Substitutions in an antibody Fv against an SCP2 domain-containing protein

The target was an SCP2 domain-containing protein from Streptomycetaceae, possibly a single domain of it. The site combined helical surface with a short strand and nearby loops.

Target sequence: MTVDHRTLFGALLADDDFTARLKDRGLSLYFVPPEPGAAVFVSSDGVAAGEPPFPPTLRFEMGQDTAHEIWSGRLPLMNAVVERRLAIKGPVGRVRQLADLLPAVCATYAELSARPRS

Starting Fv: VH: QVQLVQSGAEVKKPGASVKVSCKAFGYTDIDIYMHWVRQAPGQGLEWVGWIFLLNGKTNYAQKFQGRVTMTRDTSISTAYMELSRLRSDDTAVYYCARPDPRVELKSVMAYWGQGTMVTVSS VL: DIQMTQSPSSVSASVGDRVTIACRASQSIGSRLNWYQQRPGKAPQLLIYAASTLQSGVPSRFSGSGSGTDFTLTINSLQPEDFATYYCQQYYSRPLTFGGGTKLEIK

Predicted structure:
């Protein structure tokens, strides 16, 4: 069972350090799965479903299984791109800015995945 | 449709504590930010802080740091704000508020409770 | 802390009038500004978020504009239910801060 992006980034944005890093970098992320209507926009302002309120810095196209492997720390982002499991739209420099945030994302994903179901 | 219902009015003496509850009805998702905002009689609005309901992580305005504690019980869809070492200038209406579930901008307070009057007097 | 200054502090107007309310931030906040209406004895109600986006269910006579430091709430063709206090609020940085309010009174 996987934690979706809304829950994951909602929890990350509760952390001041993560929020400040997104804000200071002007970084916004748009996750577009194959399922229609399931897209999620993330910025330092929060998480929004559907259409982005402003142009995202990075767009990620991937399925739920790929996202699970990436956030579990089992699949590096660039390996997912090379294997054609992930498409990233956006400047290379912005991808690098995201990369140093990945340990926090993966740690939060692990924490949320370990929670008992309510 | 989200509704937030708060606990009733409280009268406290200086030095006491008060705990206000905010129960959610309707859309009761737990991956949201619950804000607390207060308003002294005849005055404007003042942000106290927020709690992320899923994991209980809090953020308080510096002015309240050390005196406020925000908690939640997701099993009953209820958030709490406790304010300690009360002073007469803590007399205010205390509101809980949260974002619209469809537009989850964490700092945009779309739904508000009815308010809880806390009166601190000797 | 980002200080939000509203002007005027109060305004008298008649039903049918057009009213504008100004809000100024002490530093640039982009478009990260909300407007709230508060009727006497009631909780605030969200009117506008992101400076110009109307909340669902809010009448179209309300509009917001501005970015950076200067923001305006406009009410076209005032109705009796619009006599209330209006607050702006920034969400660029914490603590979240509100303007001092503008009380709209019937003339």

Numbering is sequential along each chain and follows no antibody scheme. The structures and binding effects here, however plausible, were computed and never measured.

In the starting model, heavy-chain Tyr33, Trp50 and Phe52 covered the target helix around Gly10 and Ala14, while CDR-H3 made backbone hydrogen bonds with target Asp45 and Val47. Salt bridges reached target Arg6, Asp16 and Asp45. Each variant was built on and compared with the reference, meaning the best design up to that point.

1. Heavy-chain Ile32Glu, in CDR-H1, was predicted to strongly disfavor binding. The isoleucine had only grazed target Arg6, and the variant could not be placed reliably on the target. So slight a contact does not explain the loss; perhaps the hydrophobic side chain supported the loop itself.

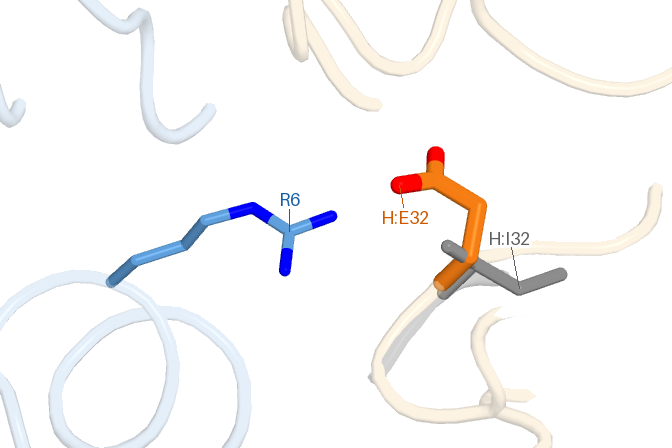
Heavy-chain Ile32Glu near target Arg6, with the old side chain gray, the new one orange and target residues blue. Here and below, any dashes link polar atoms that lie close in one sampled model; only those that persist from model to model count as bonds in the text.

2. With heavy-chain Asp31Gln and Asn59Lys swapped in, the Fv was expected to bind much like the reference. In CDR-H1, Gln31 kept a hydrogen bond to target Thr7 but lost the salt bridge to Arg6. In CDR-H2, Lys59 replaced a hydrogen bond to target Asp16 with a salt bridge. Loss and gain may have cancelled, and neither substitution was kept.

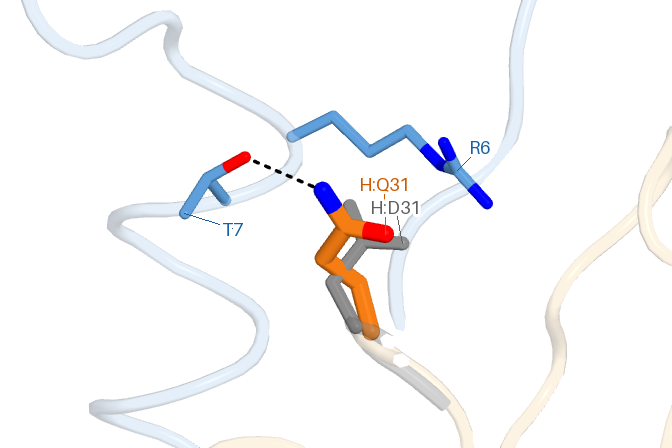
Heavy-chain Asp31Gln with target Arg6 and Thr7.

3. The model said light-chain Arg32Leu greatly weakened the interface. This CDR-L1 arginine had rested against target Asp45 and formed a salt bridge with it. Leucine offers a carboxylate no polar partner, which may be part of why no dependable binding arrangement emerged.

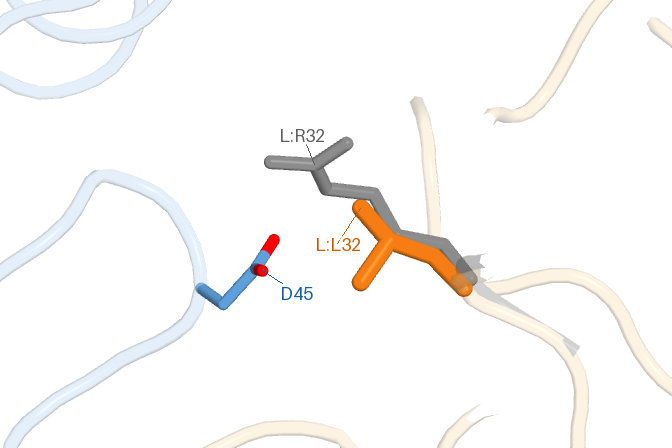
Light-chain Arg32Leu with target Asp45, the variant overlaid on the earlier design's pose.

4. Heavy-chain Phe52Arg made predicted binding far worse. The CDR-H2 ring had lain across target Gly10, Ala11 and Ala14, whereas the variant's position was uncertain. Such small residues leave a flat, nonpolar helix face, probably a poor home for a flexible, charged side chain.

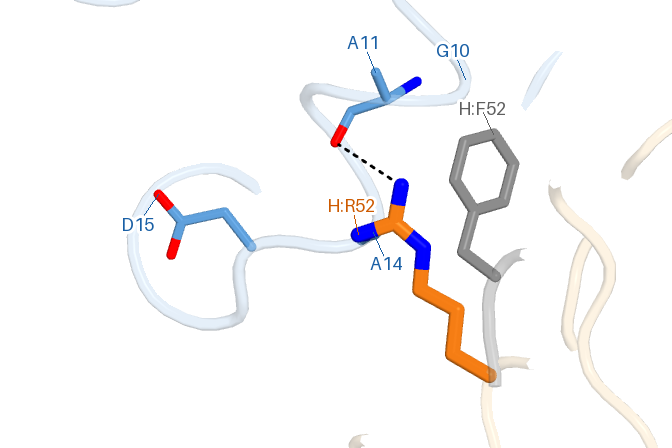
Heavy-chain Phe52Arg with target Gly10, Ala11, Ala14 and Asp15.

5. Heavy-chain Val103Gln and Glu104Tyr, both in CDR-H3, together favored binding in the model. Val103 had made no lasting contact, and Gln103 only brushed target Val47. Tyr104 gave up the glutamate's salt bridge to target Arg6, kept the backbone hydrogen bond to Val47, and spread over target Phe41, Asp45, Gly46, Val47, Ala48 and Pro53. That aromatic packing is a likely source of the gain, although neither substitution was tested alone. Both entered the reference.

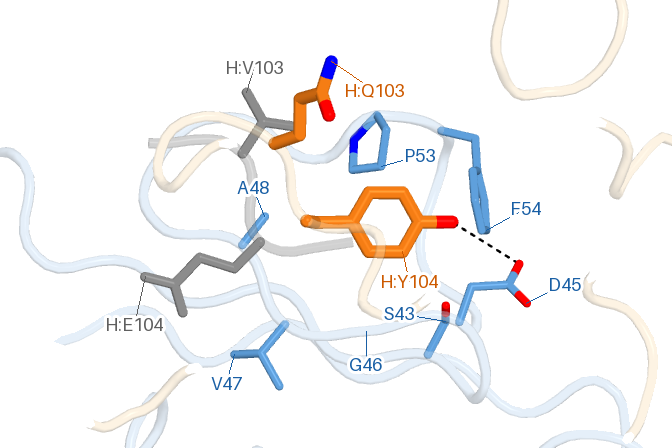
Heavy-chain Val103Gln and Glu104Tyr with target residues including Asp45, Gly46, Val47, Ala48 and Pro53.

6. Swapping in heavy-chain Leu105Arg gave a weaker predicted binder. The CDR-H3 leucine had leaned on target Asp45. The arginine instead sat against target Arg6, bringing like charges together. Repulsion plausibly outweighed its new backbone hydrogen bond with target Val47.

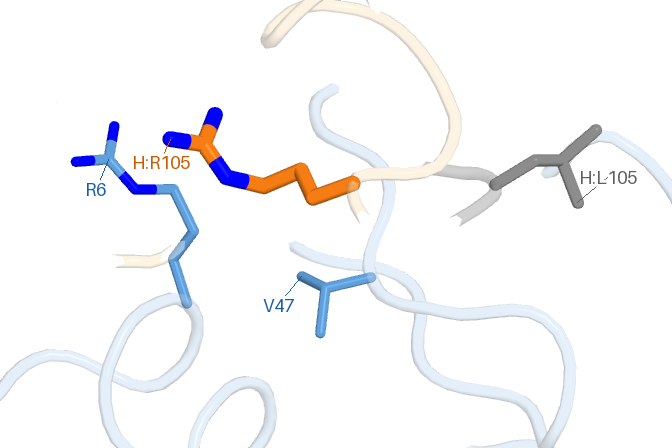
Heavy-chain Leu105Arg with target Arg6 and Val47, the old binder overlaid on the new pose.

7. According to the model, heavy-chain Phe52Thr with Asn59Arg weakened the interface. Thr52 still reached target Ala14 but no longer Gly10 or Ala11, while Arg59 traded a hydrogen bond to the target Ala14 backbone for a salt bridge with Asp16. Heavy-chain Asp31 also lost its bridge to target Arg6. Reduced helix coverage seems a likely cause, but the two substitutions cannot be separated.

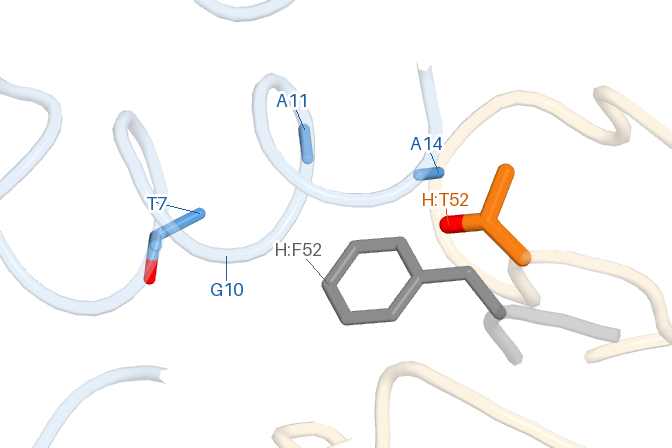
Heavy-chain Phe52Thr with target Thr7, Gly10, Ala11 and Ala14.

8. Heavy-chain Lys57Arg made little difference to computed binding. The CDR-H2 lysine had touched target Ala14 and paired with Asp15. Arginine stayed on Ala14 but paired with target Glu111 and hydrogen-bonded to Thr108 and the Ala11 backbone. Hydrogen bonds lost from heavy-chain Asn59 and Lys106 may have offset these additions, and the lysine stayed.

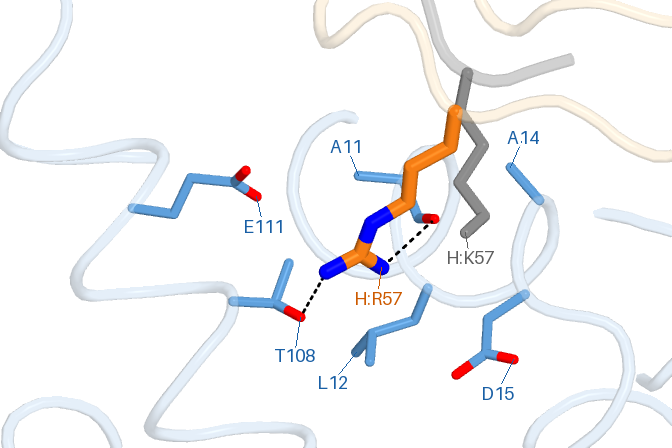
Heavy-chain Lys57Arg with target residues including Ala11, Ala14, Asp15, Thr108 and Glu111.

9. Heavy-chain Phe52Leu and Leu54Ile, within CDR-H2, were predicted to disfavor binding. Leu52 covered target Ala11 and Ala14 but missed Gly10. Ile54 retained a backbone hydrogen bond to target Arg115 and added contact with Leu112. The result suggests that hydrophobicity alone could not replace the flat ring, though the second substitution may have contributed.

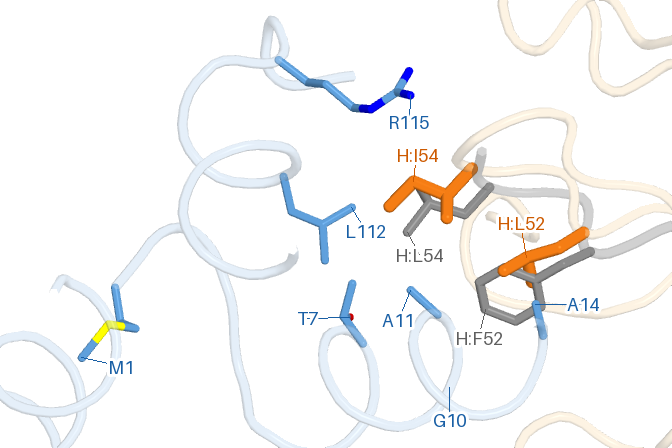
Heavy-chain Phe52Leu and Leu54Ile with target residues including Gly10, Ala11, Ala14, Leu112 and Arg115.

10. With light-chain Ser93Glu in place, predicted binding ended up about level with the reference. Either side chain at this CDR-L3 position merely skimmed target Lys23. The added negative charge formed no salt bridge with that lysine, and the serine was retained.

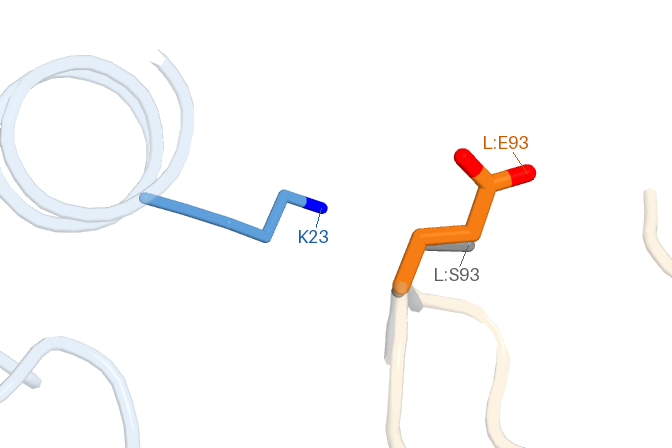
Light-chain Ser93Glu with target Lys23.

11. The model had heavy-chain Phe52Ile severely weakening the interface. Phenylalanine had covered target Gly10, Ala11 and Ala14, but isoleucine yielded no trustworthy complex. As a lone substitution that stayed nonpolar, it pointed to shape: a branched aliphatic group probably could not lie along the helix as a ring did.

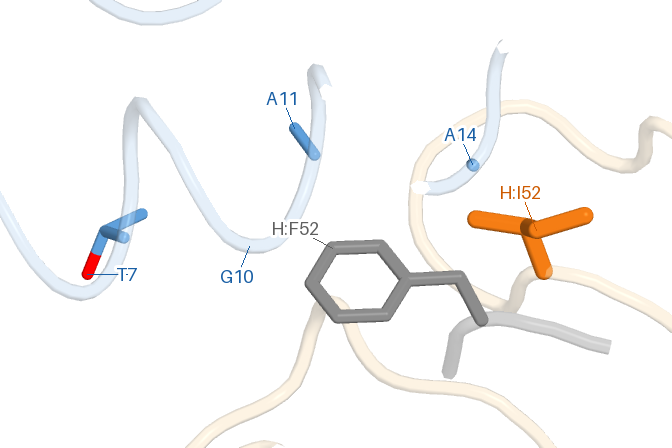
Heavy-chain Phe52Ile with target Thr7, Gly10, Ala11 and Ala14.

12. Heavy-chain Tyr33Phe made the Fv a better binder in the prediction. The CDR-H1 tyrosine had hydrogen-bonded to the backbone of target Gly10 and Ala14. Phenylalanine lost those bonds but packed against target Leu13 as well as Ala14. Burying a hydroxyl costs it its bonds to water, and the helix backbone may have repaid that poorly. This variant became the reference.

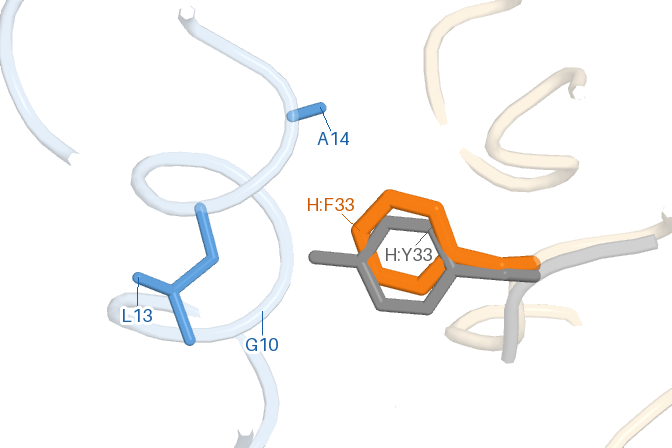
Heavy-chain Tyr33Phe with target Gly10, Leu13 and Ala14.

13. Light-chain Arg32Ser, in CDR-L1, disfavored modelled binding. The short serine made no persistent target contact, giving up both packing and charge pairing with target Asp45. Since leucine had also fared badly here, a long, positive side chain appeared to matter.

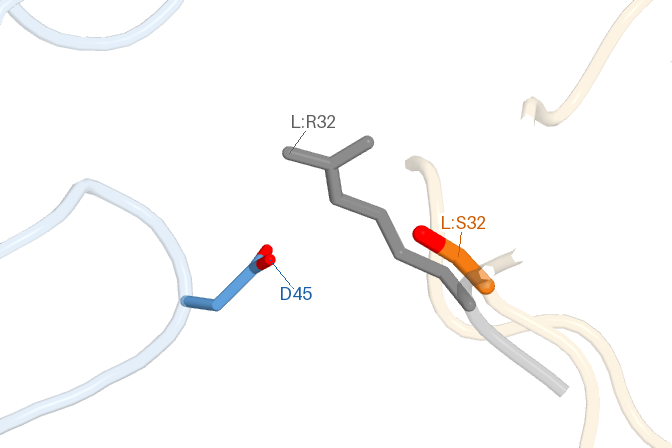
Light-chain Arg32Ser with target Asp45.

14. Swapping in heavy-chain Arg102Lys left expected binding about the same. Neither residue at this CDR-H3 position engaged the target consistently, and the charge was conserved, so there was presumably little to disturb. The reference was unchanged.

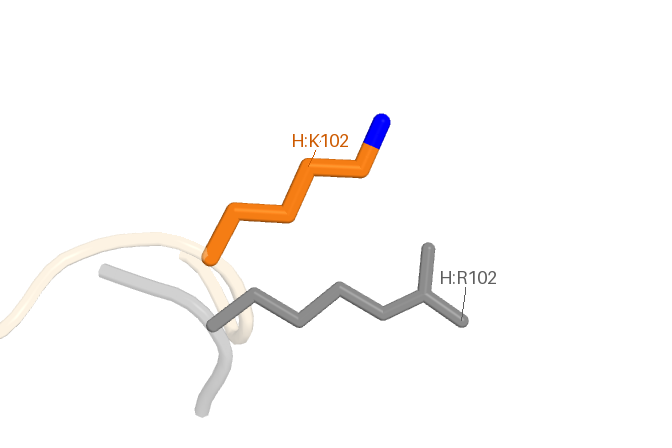
Heavy-chain Arg102Lys, with no target residue near enough to draw.

15. The model said light-chain Arg94His strengthened the interface. The CDR-L3 arginine had formed a salt bridge with target Asp16, which histidine hardly reached, and heavy-chain Tyr104 lost contact with target Phe54. The contacts therefore do not explain the gain. The substitution was carried into the reference.

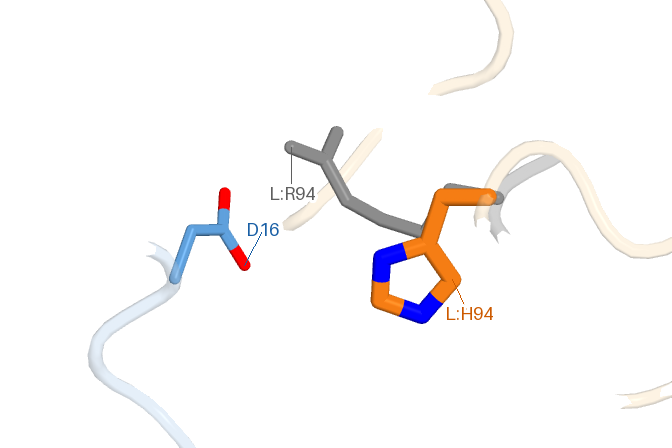
Light-chain Arg94His with target Asp16.

16. Heavy-chain Tyr27Asp with Ser107Arg made computed binding far worse. Position 27 in CDR-H1 had no stable target contact before or after. In CDR-H3, Ser107 had none either, but Arg107 took over the hydrogen bond to the target Leu13 backbone from heavy-chain Lys106, which now lay near the like-charged target Arg6. Displacing that lysine may have been costly, though an effect of Asp27 on its own loop cannot be excluded.

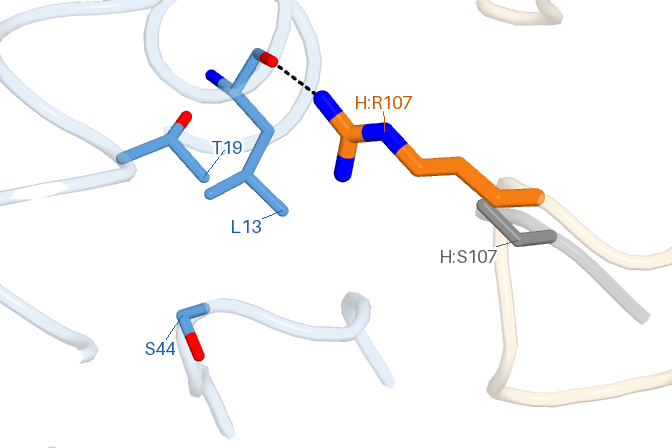
Heavy-chain Ser107Arg with target Leu13, Thr19 and Ser44.

17. Heavy-chain Lys57Trp, within CDR-H2, was predicted to disfavor binding heavily. In this reference the lysine had only light contact with target Ala14 and Asp15, and tryptophan pressed against both. Given that arginine was tolerated, a flexible cation probably suited this acidic edge better than a bulky ring.

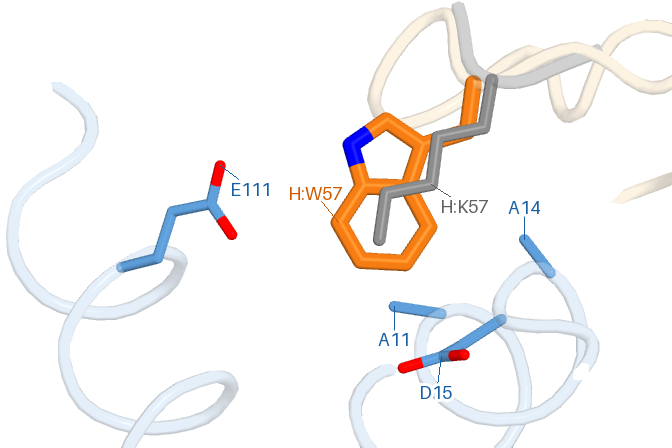
Heavy-chain Lys57Trp with target Ala11, Ala14, Asp15 and Glu111.

The best design overall was variant 15, carrying heavy-chain Tyr33Phe, Val103Gln and Glu104Tyr plus light-chain Arg94His. It was predicted to bind far better than the start, with a confidently modelled interface.

Final Fv: VH: QVQLVQSGAEVKKPGASVKVSCKAFGYTDIDIFMHWVRQAPGQGLEWVGWIFLLNGKTNYAQKFQGRVTMTRDTSISTAYMELSRLRSDDTAVYYCARPDPRQYLKSVMAYWGQGTMVTVSS VL: DIQMTQSPSSVSASVGDRVTIACRASQSIGSRLNWYQQRPGKAPQLLIYAASTLQSGVPSRFSGSGSGTDFTLTINSLQPEDFATYYCQQYYSHPLTFGGGTKLEIK

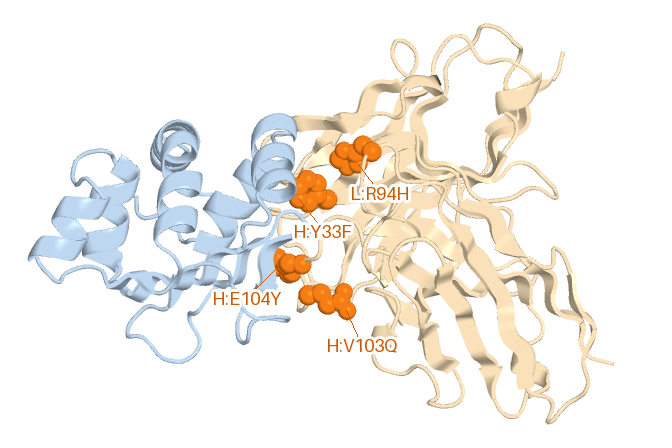
The final complex, with the target pale blue, the binder pale orange and side chains that differ from the start as orange spheres.

For this target, the predictions favored aromatic cover over the helix face of Gly10, Ala11, Leu13 and Ala14, supplied by heavy-chain Phe33, Trp50 and Phe52. Position 33 did better without a hydroxyl, and every variant replacing Phe52 did worse. Along the target strand, they favored CDR-H3 backbone pairing with Asp45 and Val47, with heavy-chain Leu105 against Asp45 and heavy-chain Lys106 reaching the Leu13 backbone. Heavy-chain Gln103 and Tyr104 helped as a pair, although the tyrosine's broad packing did not persist in the final model.

Charge was favored selectively. Target Asp45 was best served by light-chain Arg32, and target Arg6 remained paired with heavy-chain Asp29 and Asp31, yet histidine outranked a salt-bridging arginine at light-chain position 94. On the heavy chain, the predictions argued against glutamate at 32, tryptophan at 57, the Asp27 and Arg107 combination, and CDR-H3 changes that brought positive charge close to target Arg6.